The target was a DUF5625 domain-containing protein from Pseudomonas, and the sequence used here may be just one domain of it.

Target sequence: MKGFPFTLCVLCITPCGGAVKAADAAPLSLKTSGAVAGLSVRIAQGDSYSVRIDYYYPPADLAARKTLWEGAGGVQDNGAPFNVNLRIYDVDDAVVIQDRRISHPTLSSWGDGVLHAELSEVHLPRGRYQITVERRGSAGAIADYRAGVSLVKSW

Starting design, an 88-residue minibinder: MSKPEEFKKKLDEFLEKAKTKGLSTKEKIKSLQKILKEVDDYLIENGLGPMDLKEAEKAPPGTLPGIIAEMRKLLREYKKELEEEEAQ

The predicted pose of the binder on its target:
Amino acid sequence: MKGFPFTLCVLCITPCGGAVKAADAAPLSLKTSGAVAGLSVRIAQGDSYSVRIDYYYPPADLAARKTLWEGAGGVQDNGAPFNVNLRIYDVDDAVVIQDRRISHPTLSSWGDGVLHAELSEVHLPRGRYQITVERRGSAGAIADYRAGVSLVKSW
Amino acid sequence: MSKPEEFKKKLDEFLEKAKTKGLSTKEKIKSLQKILKEVDDYLIENGLGPMDLKEAEKAPPGTLPGIIAEMRKLLREYKKELEEEEAQ
């Protein structure tokens, strides 16, 4: 782990660790209220995981970064102008293990060309899970930006 | 004066003003959000990133994350207070 990226990204790590990586981030439309992103994942090693929205911008485009930051909600605690419903379904046991509404999710970490808003931190035992995020409301100034939902280990 | 000290000074001045001038809950929210906007601008301008509130709350007092966490907790308390006032 020789991470000069970690020196530049104080709060966000995208490790190539874990026994099974989550699938690529599921796209989440910011243009359409009611848009849904779904992840099907298999957890090989029980651990704490973070479900998050990822907002993308061209890495050299600092104006886009600023627009995303201001629209998705920095430390002003305004949050994004929308709400999300997060559902985590345990496929093996056929039970919903989390069903939450997150109002105005706010940014929590970042990486190269991406800002993240953590929706939930959750312990996931070994098994199969379906994670869905439904977004409701206008995205305002950030509606035309690419976004996704991802699952990463929390450390 | 360092940036964390400048922001702490602004927070302390806000708290004194809110106490002595009897600011409404809406005025408290707006004033505190203005300070936090300056913090956001500072973070953006210096190529830093957003902060997780849970991690910021663990930071030592007087550090920038600690001061931000204090301000964000106050803001959330004022927003809750406003909701209660408007429900009455």
């Amino acid at each position: 782990m020789k991470g000069f990226p970690f020196t530049l990204c104080v709060l966000c790590i995208t490790p190539c660790g874990g026994a099974v990586k989550a699938a690529d981030a599921a796209p989440l439309s910011l243009k359409t209220s009611g848009a849904v992103a779904g992840l099907s994942v298999r957890i090989a090693q029980g651990d704490s995981y973070s479900v998050r929205i990822d907002y993308y911008y061209p890495p050299a485009d600092l104006a886009a970064r600023k627009t995303l930051w201001e629209g998705a909600g920095g430390v002003q605690d305004n949050g994004a102008p929308f709400n999300v419903n997060l559902r985590i379904y345990d496929v093996d046991d056929a039970v919903v293990i989390q069903d939450r509404r997150i109002s105005h999710p706010t940014l929590s970490s970042w990486g190269d060309g991406v800002l993240h808003a953590e929706l939930s931190e959750v312990h996931l035992p070994r098994g199969r899970y379906q994670i869905t995020v439904e977004r409701r409301g206008s995205a305002g100034a950030i509606a035309d930006y690419r976004a996704g939902v991802s699952l990463v280990k929390s450390w | 004066m360092s940036k964390p000290e400048e922001f702490k000074k602004k927070l302390d001045e806000f708290l004194e003003k809110a106490k002595t001038k009897g600011l409404s809950t809406k005025e408290k929210i707006k004033s505190l959000q203005k300070i936090l906007k300056e913090v956001d601008d500072y973070l953006i301008e210096n190529g830093l990133g957003p902060m997780d509130l849970k991690e910021a709350e663990k930071a030592p007092p007087g550090t920038l994350p600690g001061i931000i966490a204090e301000m964000r907790k106050l803001l959330r308390e004022y927003k809750k207070e406003l909701e209660e006032e408007e429900a009455q």

The site on the target took in a helix bearing Trp69, the following loop with Val75, Gln76 and Asp77, and a strand running through Ser108, Ser109 and Trp110. All structures and outcomes described here came from computation, not experiment. Each candidate was made from the best design so far, called the reference, and compared with it.

## Candidate 1: Glu55 to Lys and Lys80 to Glu

The first candidate reversed two binder charges: Glu55 to Lys in helix 3 and Lys80 to Glu in helix 4. Neither original residue had a consistent contact with the target. With both mutations made, the prediction was that binding would improve, and the pair was carried forward.

Lys55 only grazed the target's Trp155, and Glu80 stayed out of the interface. Elsewhere, the backbone of binder Gly49 gained a hydrogen bond to target Trp110. These contacts did not clearly explain the gain or assign it to either mutation.

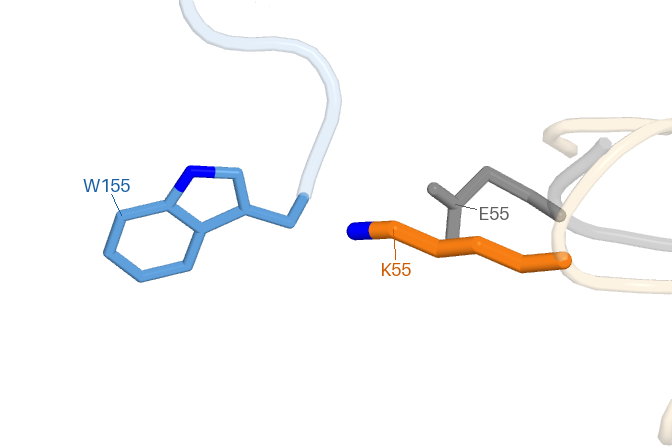
Glu55 to Lys near target Trp155, with the old binder laid onto the new pose, the old side chain in gray, the new one in orange and the target in blue. These views use one predicted model apiece and draw its polar contacts as dashes; the text goes by what most predictions agree on, which may be fewer bonds.

## Candidate 2: Leu36 to Tyr

Binder Leu36, in helix 2, rested against the target's Val75 and Gln76 before becoming Tyr. Assessed against the target, this variant showed a large loss in predicted affinity and was dropped.

Tyr36 kept both neighbours and added a hydrogen bond to the Val75 backbone, but binder Lys37, Val39 and Asp40 each lost packing against that target loop. The larger ring probably crowded a snug fit.

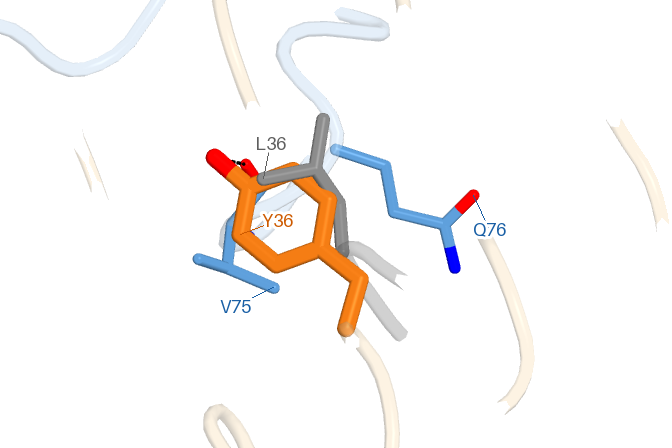
Leu36 to Tyr beside target Val75 and Gln76.

## Candidate 3: Met51 to Lys

Met51, in the binder's loop between helices 2 and 3, lay against target Trp110, and their backbones shared a hydrogen bond. Putting Lys there greatly weakened modelled binding, so Met stayed.

Lys51 merely brushed the target strand, and binder Arg72 and Arg76 lost their salt bridges to target Asp77. A charged side chain likely made a poorer cover for the tryptophan than greasy methionine did.

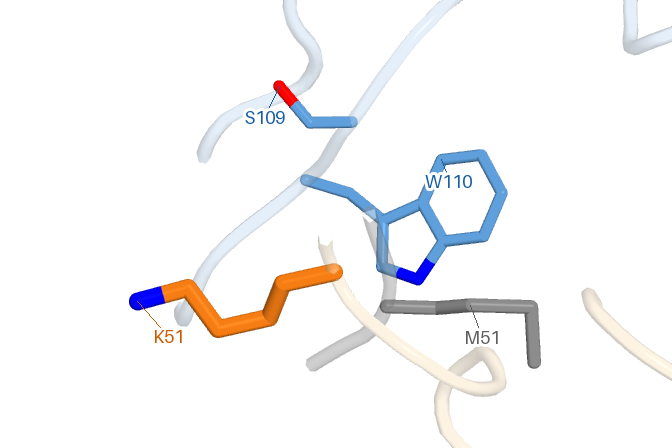
Met51 to Lys beside target Ser109 and Trp110.

## Candidate 4: Asp52 to Pro

Next along the binder loop, Asp52 leaned on target Ser109. Introducing Pro was predicted to lower binding sharply, and the reference stood.

The pose shifted, Pro52 settled against target Ser108, and binder Gly49 lost its hydrogen bond to target Trp110. Proline restricts the backbone and has no amide hydrogen to donate, which may have spoiled the loop's alignment with the strand.

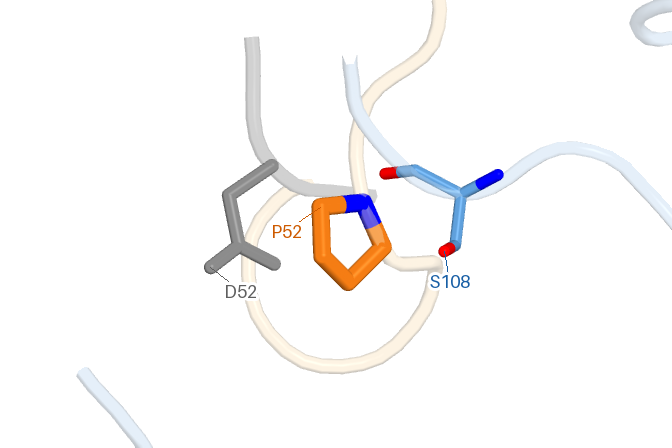
Asp52 to Pro near target Ser108, with the old binder laid onto the new pose.

## Candidate 5: Leu43 to Pro

This mutation put Pro into binder helix 2 in place of Leu43, which touched both Trp69 and Trp110 of the target. The computed verdict was strongly destabilizing for binding, and Leu was retained.

Pro43 made no lasting target contact, and binder Asp40 lost its hydrogen bond to Trp69. The likely cost was both the missing hydrophobic side chain and a distorted helix.

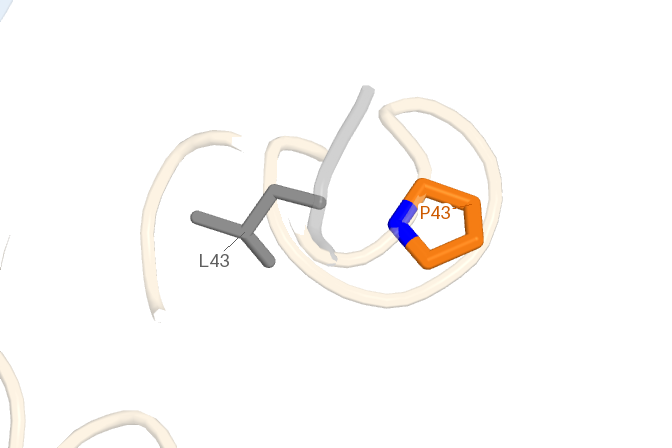
Leu43 to Pro, with the old binder laid onto the new pose.

## Candidate 6: Pro50 to Ser

Pro50, which sat against target Gly111, was changed to Ser in the binder loop. With this mutation, the candidate was expected to outperform the reference as a binder, and it became the new reference.

Ser50 only skimmed the target's Trp110, Gly111 and Asp112. The binder's backbone hydrogen bond to Trp110 moved from Gly49 to Leu48, and its Asp40 gained packing against target Gln76. The benefit plausibly came from releasing proline's constraint on the loop.

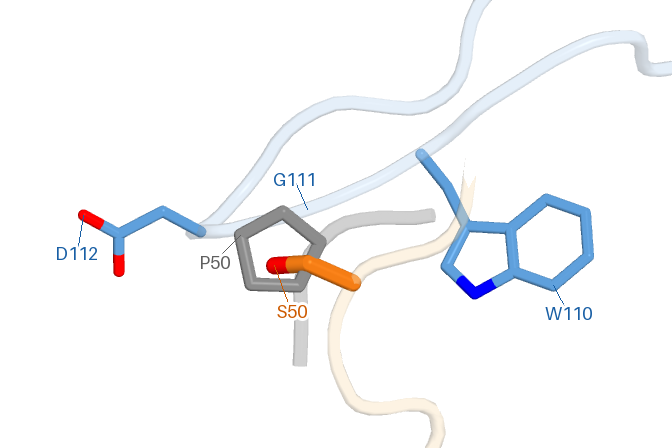
Pro50 to Ser beside target Trp110, Gly111 and Asp112.

## Candidate 7: Gly49 to Asp

Gly49 of the binder loop made only light contact with target Trp110 and Gly111. If it became Asp, the modelling indicated, binding would probably be compromised, so Gly was kept.

The backbone hydrogen bond to Trp110 moved from binder Leu48 to Asp49, and helix 2 rearranged its packing around target Val75. Glycine allows backbone angles that other residues resist, and this bend may have needed that freedom.

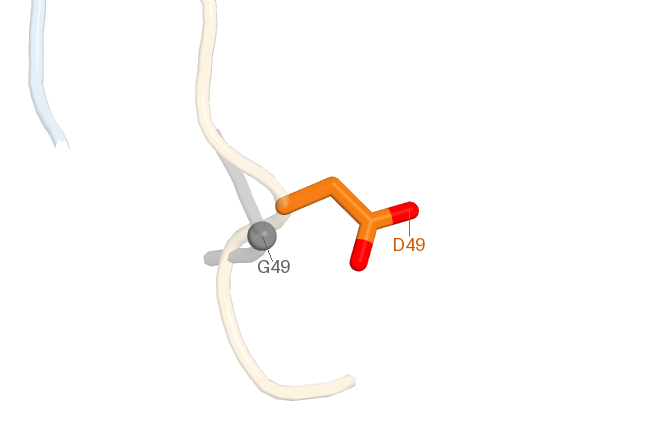
Gly49 to Asp in the binder.

## Candidate 8: Leu36 to Phe and Met51 to Pro

Two binder mutations came together: Leu36 to Phe and Met51 to Pro. In the reference, Leu36 touched target Gln76, while Met51 held target Trp110 through packing and a backbone hydrogen bond. The variant showed a large drop in computed affinity, and neither mutation was kept.

Phe36 lay against target Val75 and Gln76, but binder Asp40 lost its hold on Gln76. Pro51, lacking an amide hydrogen, lost both the bond and the packing with Trp110. Either mutation could have done the damage.

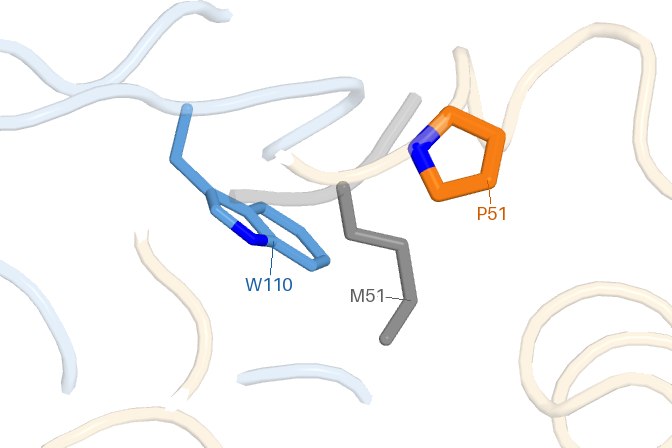
Met51 to Pro near target Trp110.

## Candidate 9: Asp40 to Asn

Binder Asp40, in helix 2, hydrogen-bonded to the target's Trp69, Gln76 and Val75 backbone. For the change to Asn, the predicted verdict was roughly neutral for binding, and the reference kept Asp.

Asn40 made the same hydrogen bonds, although binder Arg72 and Lys79 lost polar links to target Asp77. Shape and hydrogen bonding therefore seemed to matter more at this position than negative charge.

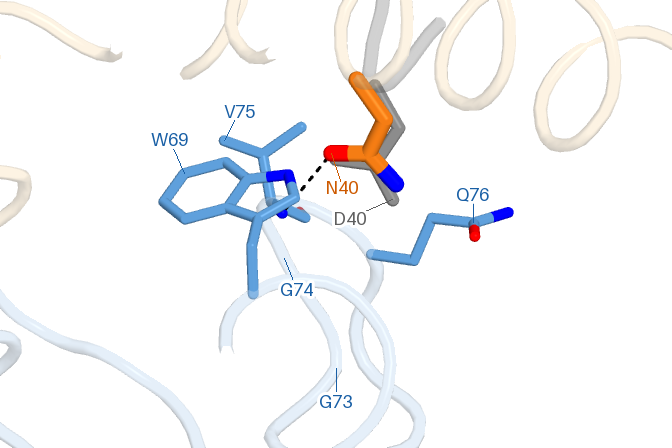
Asp40 to Asn among target Trp69, Gly73, Gly74, Val75 and Gln76.

## Candidate 10: Met51 to Leu

Binder Met51, still paired with target Trp110 by backbone and side chain, was now changed to Leu. The prediction had this candidate outperforming the reference as a binder, and Leu51 was carried forward.

Leucine preserved both interactions, while binder Gln33 gained a hydrogen bond to the backbone of target Gln76. A less flexible hydrophobic side chain may have settled more readily on the tryptophan, though the local contacts revealed no difference.

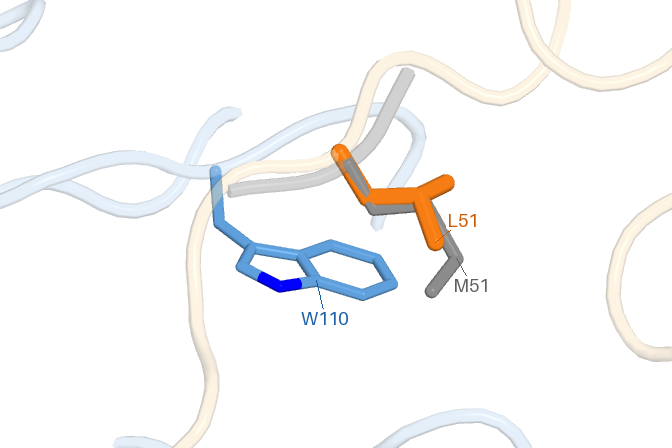
Met51 to Leu beside target Trp110.

## Candidate 11: Glu38 to Val and Leu51 to Met

This candidate combined Glu38 to Val, at a binder helix 2 position with no regular target contact, and Leu51 to Met, against target Trp110. With both made, predicted binding was essentially untouched, and the reference remained.

Val38 stayed clear of the target, and Met51 made the same contacts as Leu. Either leucine's advantage was modest or Val38 offset its loss; the contacts could not say which.

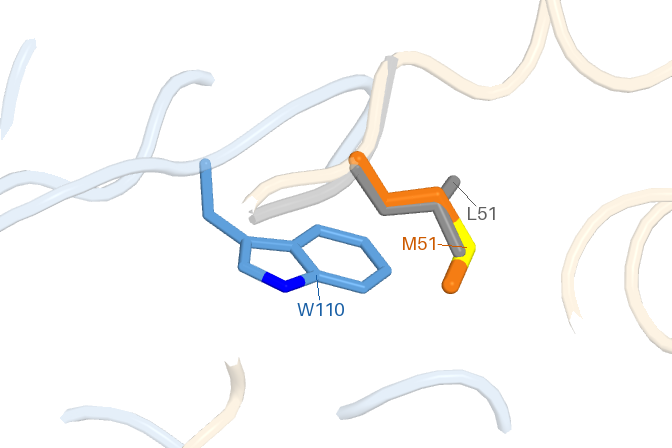
Leu51 to Met beside target Trp110.

## Candidate 12: Asp52 to Asn

The binder loop's Asp52, resting on target Ser109, became Asn. Against the target, this variant showed about the same predicted affinity and was not adopted.

Asn52 kept the Ser109 contact. The charge appeared dispensable, which suggested that proline's earlier trouble here had come from its effect on the backbone.

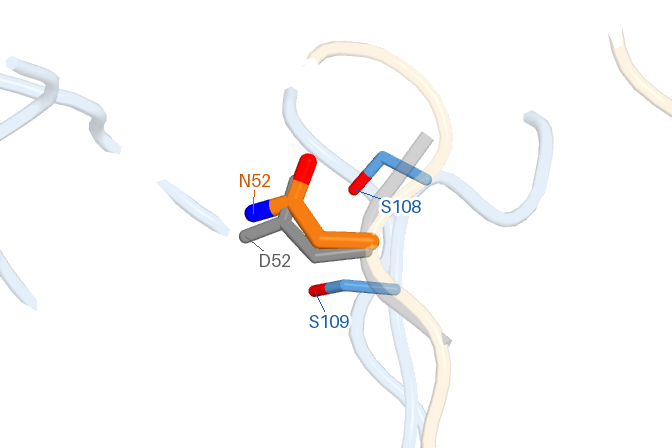
Asp52 to Asn beside target Ser108 and Ser109.

## Candidate 13: Ile44 to Pro

Ile44, in binder helix 2, nestled against Lys66, Trp69 and Glu70 of the target helix. Replacing it with Pro weakened modelled binding, so Ile stayed.

Pro44 still touched Lys66 and Trp69, and its backbone hydrogen-bonded to target Arg65, but it no longer reached Glu70. The smaller side chain and strain on the helix probably outweighed a new salt bridge between binder Glu45 and target Lys66.

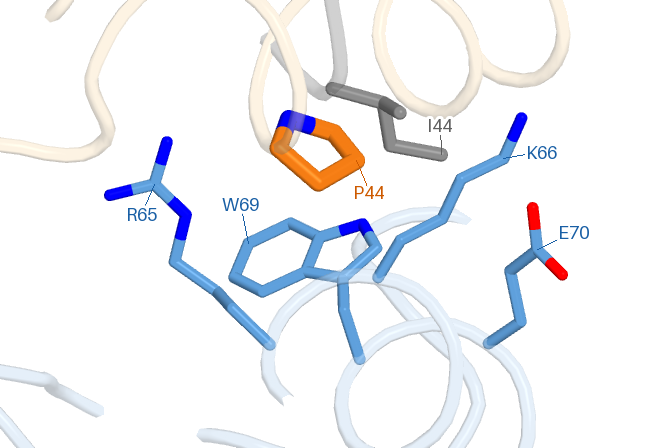
Ile44 to Pro beside target Arg65, Lys66, Trp69 and Glu70.

## Candidate 14: Asp52 to Ala and Lys58 to Trp

In the binder, Asp52 touched target Ser109, while Lys58 of helix 3 had no stable partner on the target. Introducing Asp52 to Ala with Lys58 to Trp was predicted to lower binding severely, and both were discarded.

The binder could not be placed reliably on the target, leaving no contacts to interpret. Losing a polar loop residue or adding a bulky aromatic one might have been responsible, but the two could not be separated.

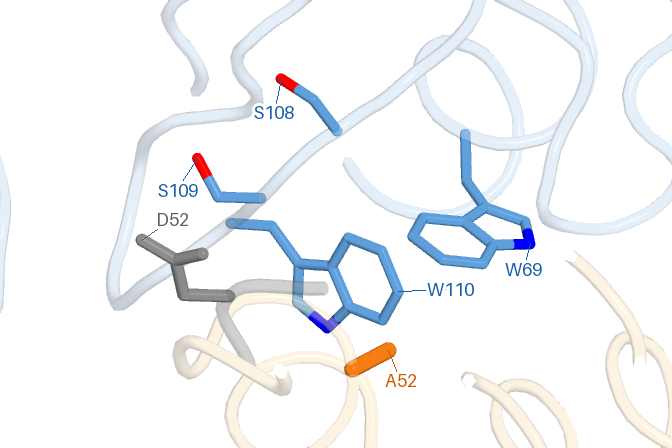
Asp52 to Ala with target Trp69, Ser108, Ser109 and Trp110, the variant laid onto the earlier design's pose.

## Candidate 15: Lys55 to Glu

Binder Lys55, in helix 3 and just within reach of target Trp155, was returned to Glu. The computed verdict was about neutral for binding, and Lys55 stayed in the reference.

Glu55 had no persistent target contact. The charge here seemed to matter little by this stage, hinting that Glu80 contributed to the first candidate's gain, although that mutation was never tested alone.

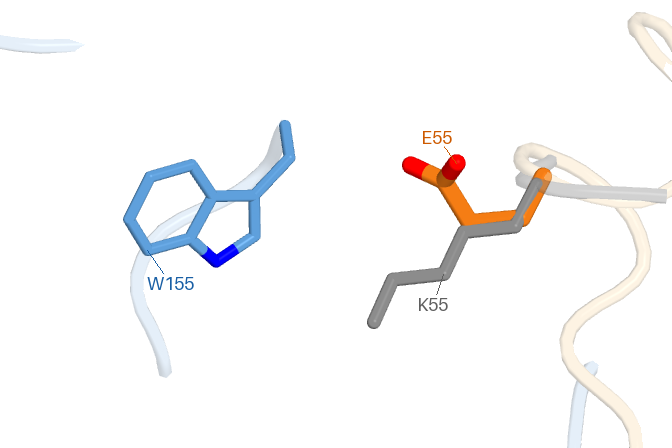
Lys55 to Glu near target Trp155.

## Candidate 16: Ser50 to Val

Ser50 of the binder loop, lightly touching target Trp110, Gly111 and Asp112, became Val. This candidate was expected to roughly match the reference as a binder, so Ser remained.

Val50 sat against Gly111, as the original proline had. With polar Ser and hydrophobic Val performing alike, the earlier gain here most likely came from removing proline.

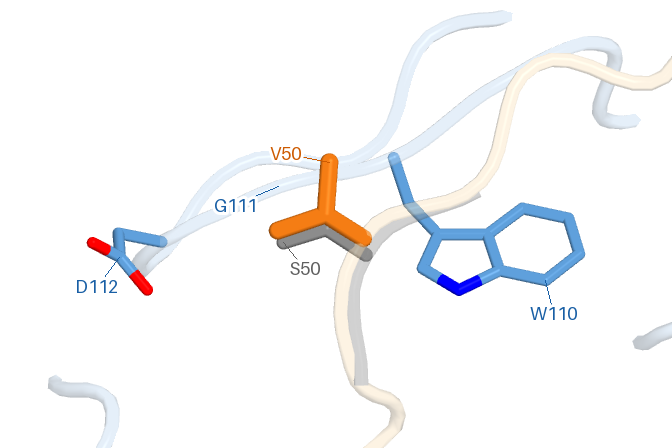
Ser50 to Val beside target Trp110, Gly111 and Asp112.

## The best design and what the target wanted

Candidate 10 was the best overall, with predicted binding far better than that of the starting design. It carried Pro50 to Ser, Met51 to Leu, Glu55 to Lys and Lys80 to Glu, and its interface was modelled with confidence.

Final sequence: MSKPEEFKKKLDEFLEKAKTKGLSTKEKIKSLQKILKEVDDYLIENGLGSLDLKKAEKAPPGTLPGIIAEMRKLLREYKEELEEEEAQ

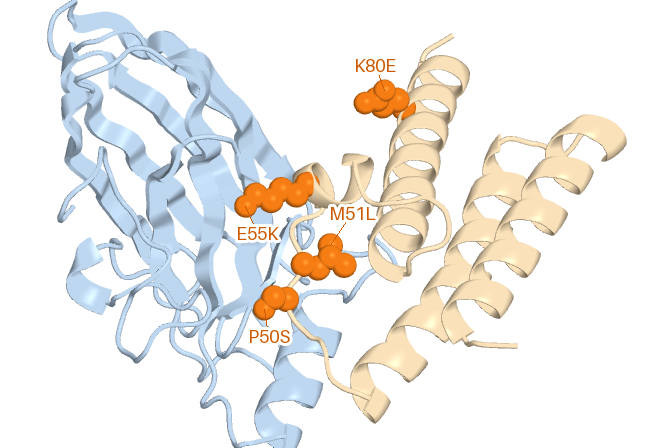
The whole final complex, with the target in pale blue, the binder in pale orange and the side chains that differ from the start as orange spheres.

The predictions favored a closely fitting binder helix 2, with aliphatic Leu36 and Val39 against target Val75, and Leu43 and Ile44 against target Trp69. In their midst, position 40 called for a compact hydrogen-bonding side chain, with Asp and Asn serving about equally.

In the binder loop, they favored Gly at 49, Ser or Val over Pro at 50, a hydrophobic Leu or Met at 51, and Asp or Asn at 52. In the final model, binder Leu51 and Leu53 paired backbone to backbone with target Trp110 and Ser108. Salt bridges joined binder Lys54 to target Glu118 and Glu121, and binder Arg72 and Lys79 to target Asp77, although no mutation tested those positions.

The binder changes to avoid, by these predictions, were proline at 43, 44 or 52, Asp at 49, Lys at 51 and Tyr at 36. Phe at 36 with Pro at 51, and Ala at 52 with Trp at 58, were disfavored as pairs. Overall, the predictions favored an intact, uncrowded helix against the target's Trp69 and Val75, followed by a loop free to lie along its Trp110 strand.